User: The target is a bacterial DUF4287 domain-containing protein.

Target sequence: MTEQKVQGPASYFPSIEKKYGRPIEEWQAVVRSAPGYGAGAKHMDLVAVLKDEHGMGHGHANAVVAYTLAQDKT

Starting minibinder: NNKHRLRRFRFPKKELEPIIEILKQGMTVKVDGDEVVLSMLKADFDETIEMLQIELKNYKGNPKIRKSLSKVIKAIKKAQ

All structures and outcomes discussed here are model predictions, not experimental measurements. What happens when the binder takes I22V and E47R?

Advisor: This mutant is predicted to bind far more weakly, with no reliable placement on the target. Binder I22 has no stable contact, but E47, in helix 3, forms a salt bridge with target K19 and hydrogen-bonds to the backbone of target H58, G59 and H60. Arginine probably suits that site poorly, though the two changes are not separated.

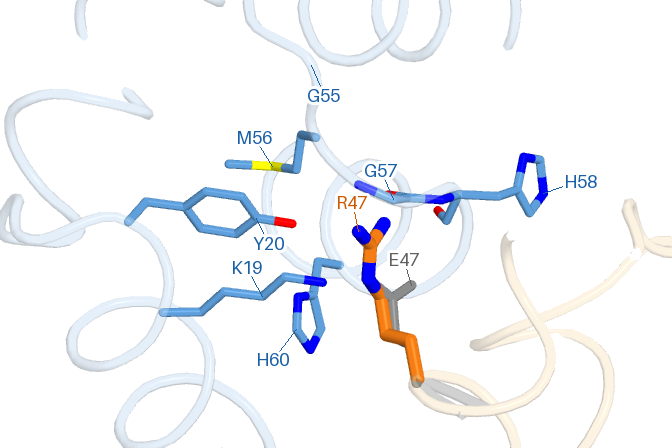
E47R is overlaid on the earlier pose near target K19, H58 and H60, with the old side chain gray, the new one orange and target residues blue. The close-ups each come from a single predicted structure, whose polar contacts are dashed; some don't hold up in repeat predictions, and the text doesn't count them.

User: What about Q25L with E55Q?

Advisor: The pair is predicted to boost binding and enters the working design. In helix 2, L25 keeps the backbone hydrogen bond to target N62 and the contact with Y12, and adds target P9. In helix 3, Q55 still hydrogen-bonds to target Y12 and now also rests against it. The added packing may outweigh the bond lost between binder D44 and target H58.

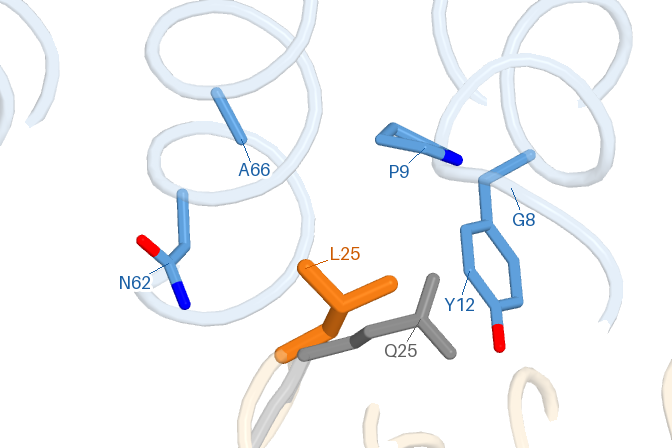
Q25L is shown with target P9, Y12 and N62.

User: How do I54D and N58Y fare?

Advisor: They are predicted to diminish binding sharply, leaving the complex uncertain. In the working design's helix 3, I54 lies against target S11 and Y12, and N58 hydrogen-bonds to S11. Either a charge beside the aromatic ring or a bulky replacement for asparagine could be responsible.

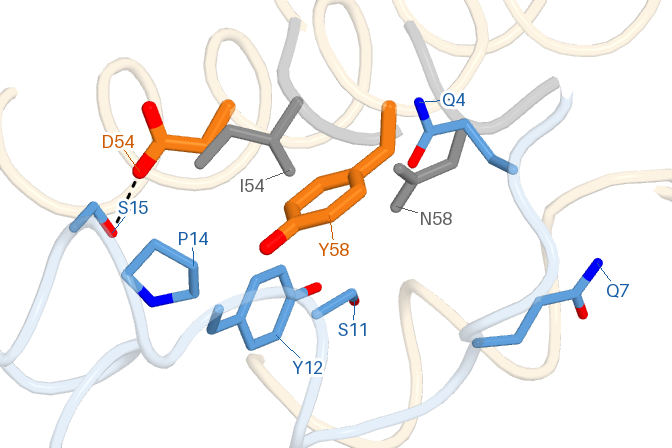
I54D and N58Y appear beside target S11, Y12 and S15.

User: And T48A alone?

Advisor: It is predicted to bind more tightly, so A48 is kept. Neither residue at this helix 3 position holds a target contact. Nearby, binder E50 gains a hydrogen bond to target H60, while E47 loses its bond to that side chain and settles against target G59. Any benefit seems indirect, perhaps from alanine's preference for helices.

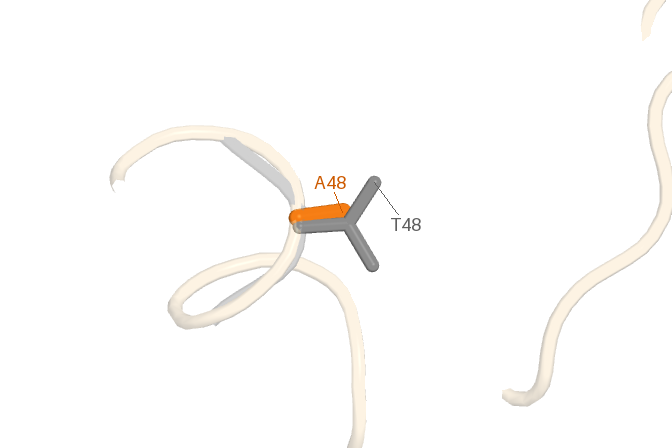
T48A is shown with no target residue close enough to draw.

User: What do G26M and A43M do?

Advisor: Together they are predicted to boost binding, and both join the working design. In helix 2, M26 grazes target H58 and G59, as glycine does, and also Y12. M43, in helix 3, makes no lasting contact. Binder E47 regains its bond to the target H60 side chain, and binder M51 now lies against H60 too. The pair may seat the existing interface better.

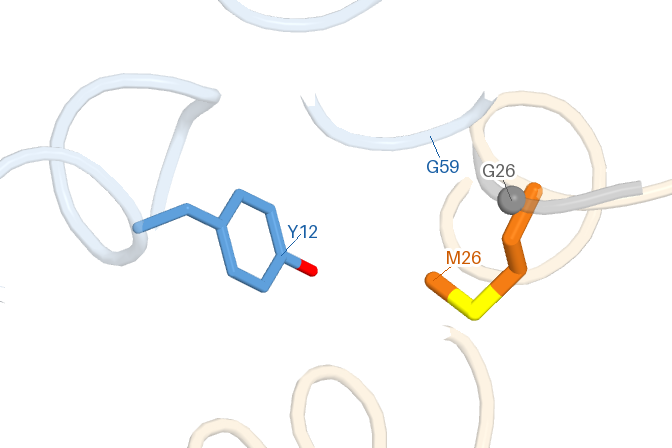
G26M is shown with target Y12 and G59.

User: Suppose the changes are D44I and M51E.

Advisor: That mutant is predicted to bind much more weakly and has no dependable pose. In helix 3, D44 only brushes target H58, whereas M51 nestles against target Y12, G59 and H60. Burying a charge there is a likely cost, though D44I may contribute.

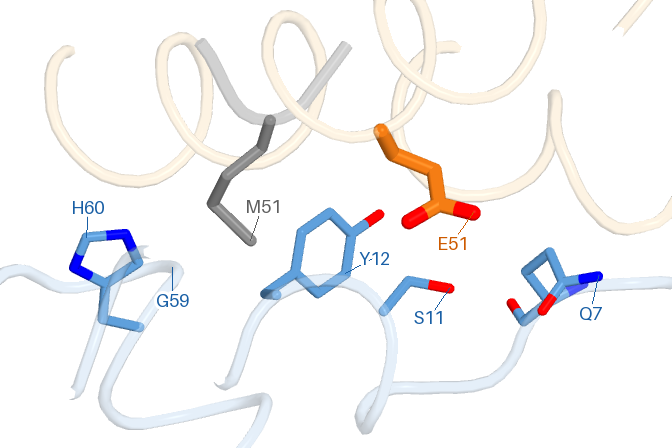
M51E is overlaid on the earlier pose near target Y12, G59 and H60.

User: What about H4K and G61D?

Advisor: Predicted binding is essentially unchanged, and the working design stays as it is. Both are binder loop positions without a stable target contact before or after, which may explain why new charges matter little.

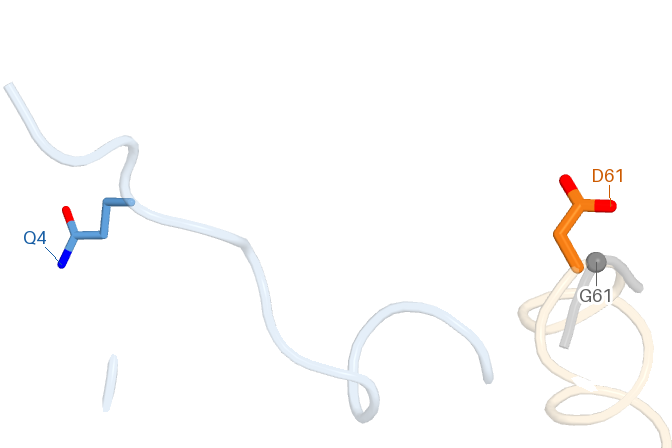
G61D is shown with target Q4.

User: How does M51V do?

Advisor: This single change is predicted to diminish binding greatly, and the binder can no longer be placed with confidence. Valine is hydrophobic but short and branched, so it probably cannot span target Y12, G59 and H60 as methionine does.

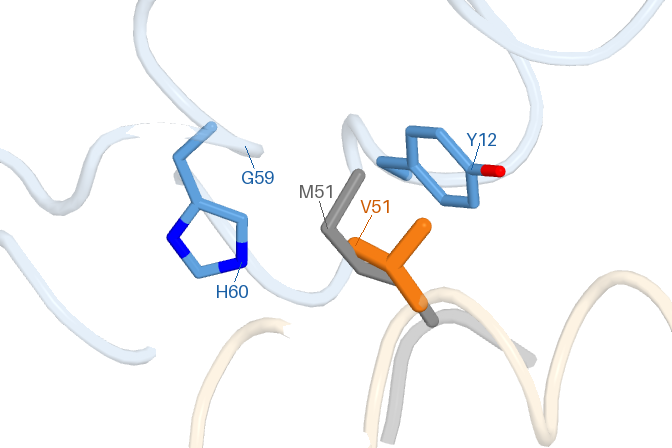
M51V appears beside target Y12, G59 and H60.

User: And E47L with E50Q?

Advisor: The mutant is predicted to bind far more weakly, with no trustworthy pose. Leucine cannot reproduce E47's hydrogen bonds to the target backbone, and glutamine removes the charge from E50, a partner of target H60. Either loss, or leucine's shape, could matter.

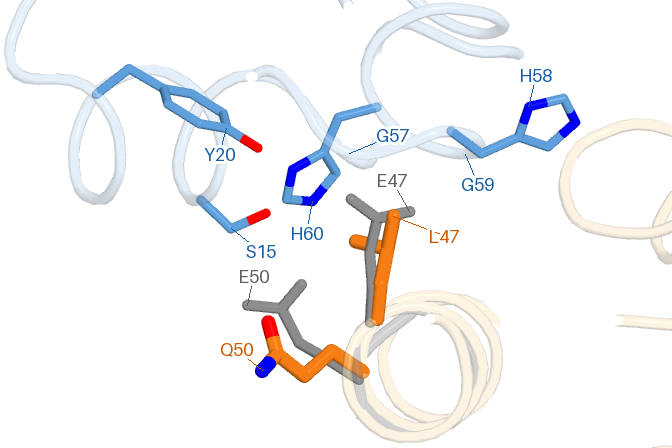
E47L and E50Q are overlaid on the earlier pose near target H58, G59 and H60.

User: What comes of K24Y and M51W?

Advisor: They are predicted to diminish binding severely, and no clear bound arrangement emerges. K24, in helix 2, only skims target N62, so suspicion falls on M51W. A large, rigid tryptophan may not fit where methionine meets target Y12, G59 and H60, although the pairing leaves that unproven.

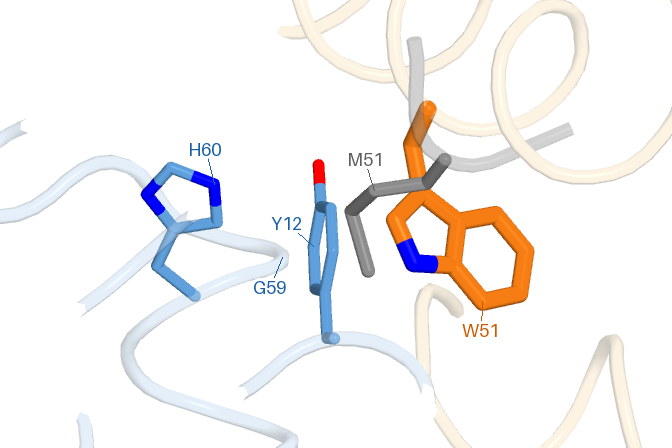
M51W is shown with target Y12, G59 and H60.

User: What about L25T with Q55F?

Advisor: This mutant is predicted to bind more weakly. T25 retains the backbone hydrogen bond to target N62 but loses the packing that leucine now makes there. F55 cannot hydrogen-bond to target Y12 and only grazes it and Q7. Binder E47 and E50 also lose bonds to target H58 and H60, respectively, suggesting a wider loosening.

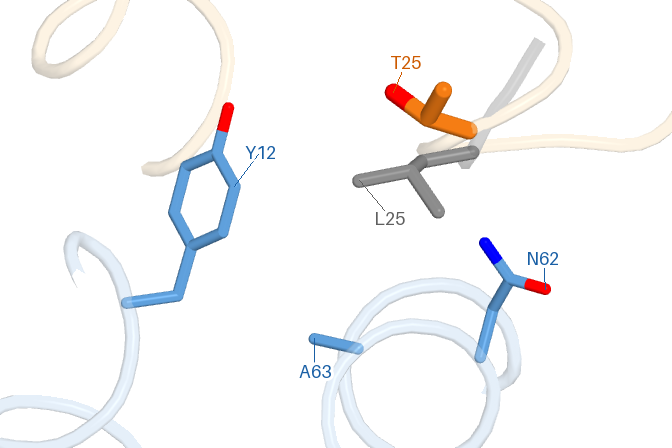
L25T appears with target Y12, N62 and A63.

User: How about I22K and Y59F?

Advisor: Binding is predicted to stay about level, so neither is adopted. Binder position 22 gives up only a faint touch on target Y12, and position 59, in helix 3, brushes target Q7 with or without its hydroxyl. Both seem peripheral.

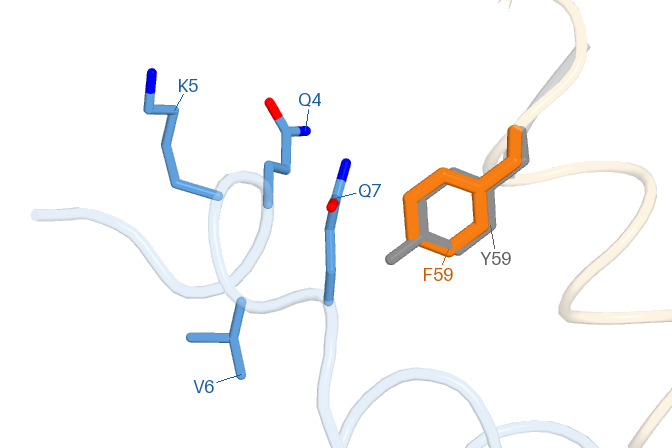
Y59F is shown near target Q4, K5, V6 and Q7.

User: What does E47I do?

Advisor: It is predicted to bind about as tightly as the working design, which keeps E47. Isoleucine loses all of glutamate's hydrogen bonds to the target but still rests against target G57 and H60. Nonpolar packing, without the cost of burying a charge, may compensate.

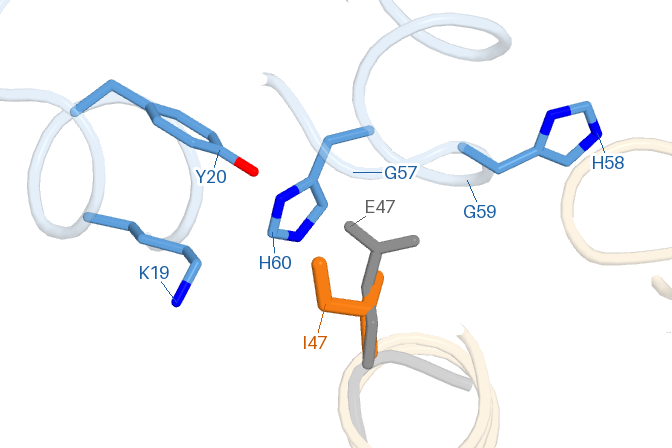
E47I is shown with target G57, H58, G59 and H60.

User: And E50M?

Advisor: It is predicted to diminish binding substantially. Glutamate hydrogen-bonds to target H60, whereas methionine hardly reaches it. A polar, perhaps acidic, partner seems to suit this histidine, though the lost bond may not be the whole cause.

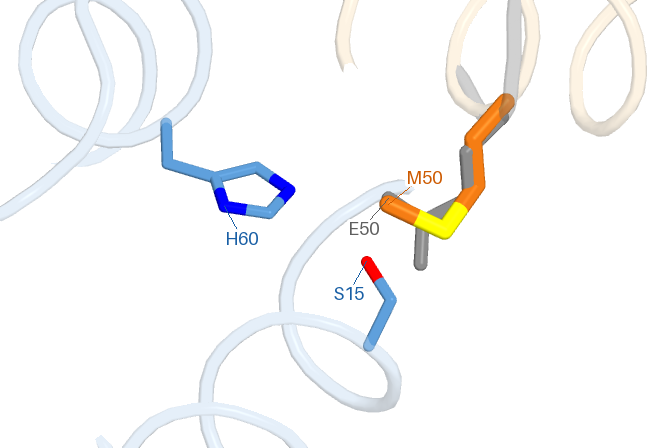
E50M appears beside target S15 and H60.

User: What happens with Q55L and N62L in the binder?

Advisor: The mutant is predicted to bind much more weakly. L55 still lies against target Y12 but cannot hydrogen-bond to it, while binder loop position 62 has no stable contact either way. Binder E50 loses its bond to target H60, and I54 its contact with target S11. A new backbone bond from binder M51 to target Y12 apparently does not make up for these losses.

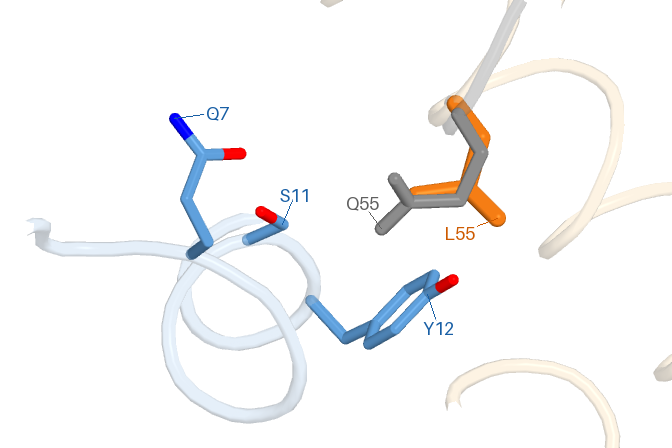
Q55L is shown with target Q7, S11 and Y12.

User: What if N62L comes with G61Q instead?

Advisor: Predicted binding hardly moves, and neither change is kept. These loop residues do not engage the target, and the tolerance of N62L points to Q55L as the previous mutant's likely problem. Binder E50 loses its bond to target H60 here too, so that bond alone does not explain E50M.

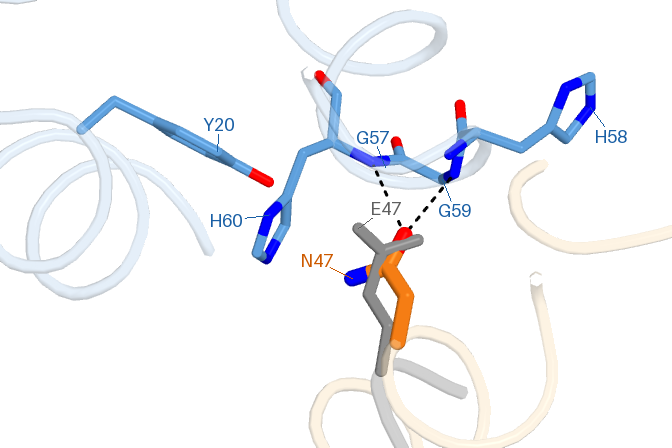
E47N is shown with target G57, H58, G59 and H60.



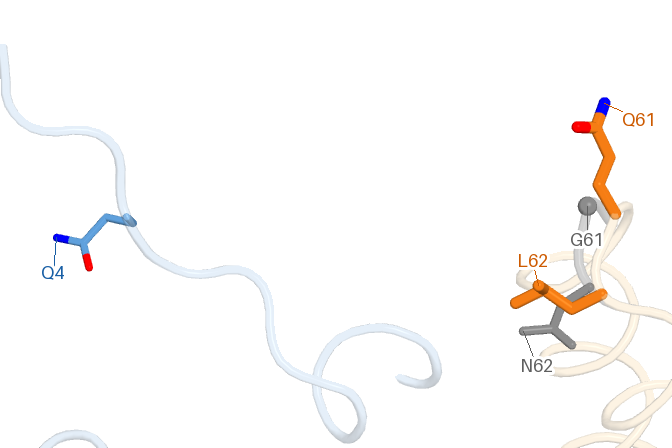
G61Q and N62L are shown with target Q4.

User: How does E47N compare with the working design?

Advisor: It is predicted to diminish binding greatly. Asparagine keeps the hydrogen bonds to target H58, G59 and H60 and the packing against G57 and H60, losing only that against G59. The contacts do not explain so large a drop, and neither does lost charge alone, since isoleucine is tolerated.

User: What about I54L and Y59H?

Advisor: They are predicted to leave binding much the same and are not carried forward. L54 keeps contact with target Y12 but not S11, and H59 loses a glancing touch on target Q7. Binder Q55 replaces N58 as the hydrogen-bond partner of target S11, possibly compensating, while binder E50 again lets go of target H60.

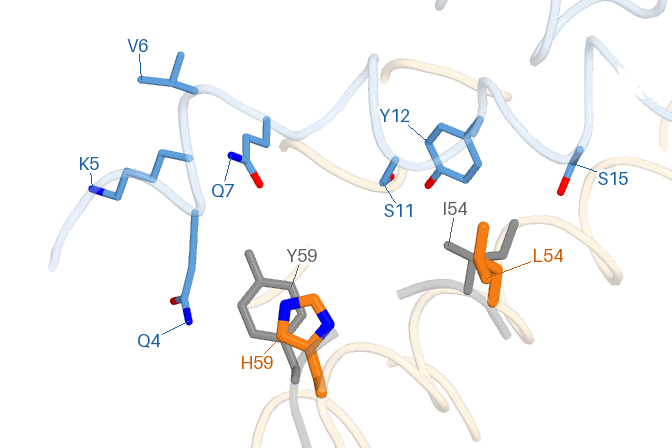
I54L and Y59H appear with target Q7, S11 and Y12.

User: Which design is best overall?

Advisor: The working design, carrying Q25L, G26M, A43M, T48A and E55Q, is predicted to bind far more tightly than the start, with a confidently modelled interface.

Its sequence: NNKHRLRRFRFPKKELEPIIEILKLMMTVKVDGDEVVLSMLKMDFDEAIEMLQIQLKNYKGNPKIRKSLSKVIKAIKKAQ

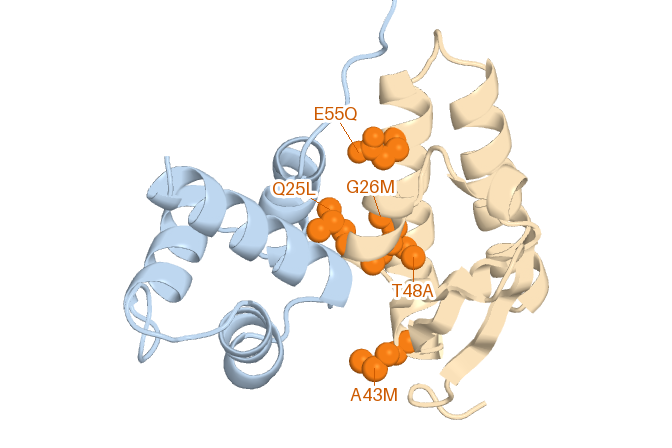
The final complex shows the target in pale blue and the binder in pale orange, with side chains that differ from the start as orange spheres.

User: What does this target want from a binder?

Advisor: The predictions favor a helix covering target Y12 and the stretch from G57 to H60. On the binder, they favor flexible methionine at 51, isoleucine or leucine at 54, glutamate at 50, and glutamine at 55, which both packs and hydrogen-bonds with target Y12. Binder position 47 accepts glutamate or isoleucine but not asparagine, so hydrogen bonds alone are a poor guide there. Alanine at 48 is favored, as are leucine at 25 and methionines at 26 and 43, though these three are supported only as parts of pairs.

The predictions argue against valine at 51 and methionine at 50. With less certainty, because the changes come paired, they also discourage charge or a bulky ring at 51, arginine or leucine at 47, aspartate at 54, and purely nonpolar side chains at 55.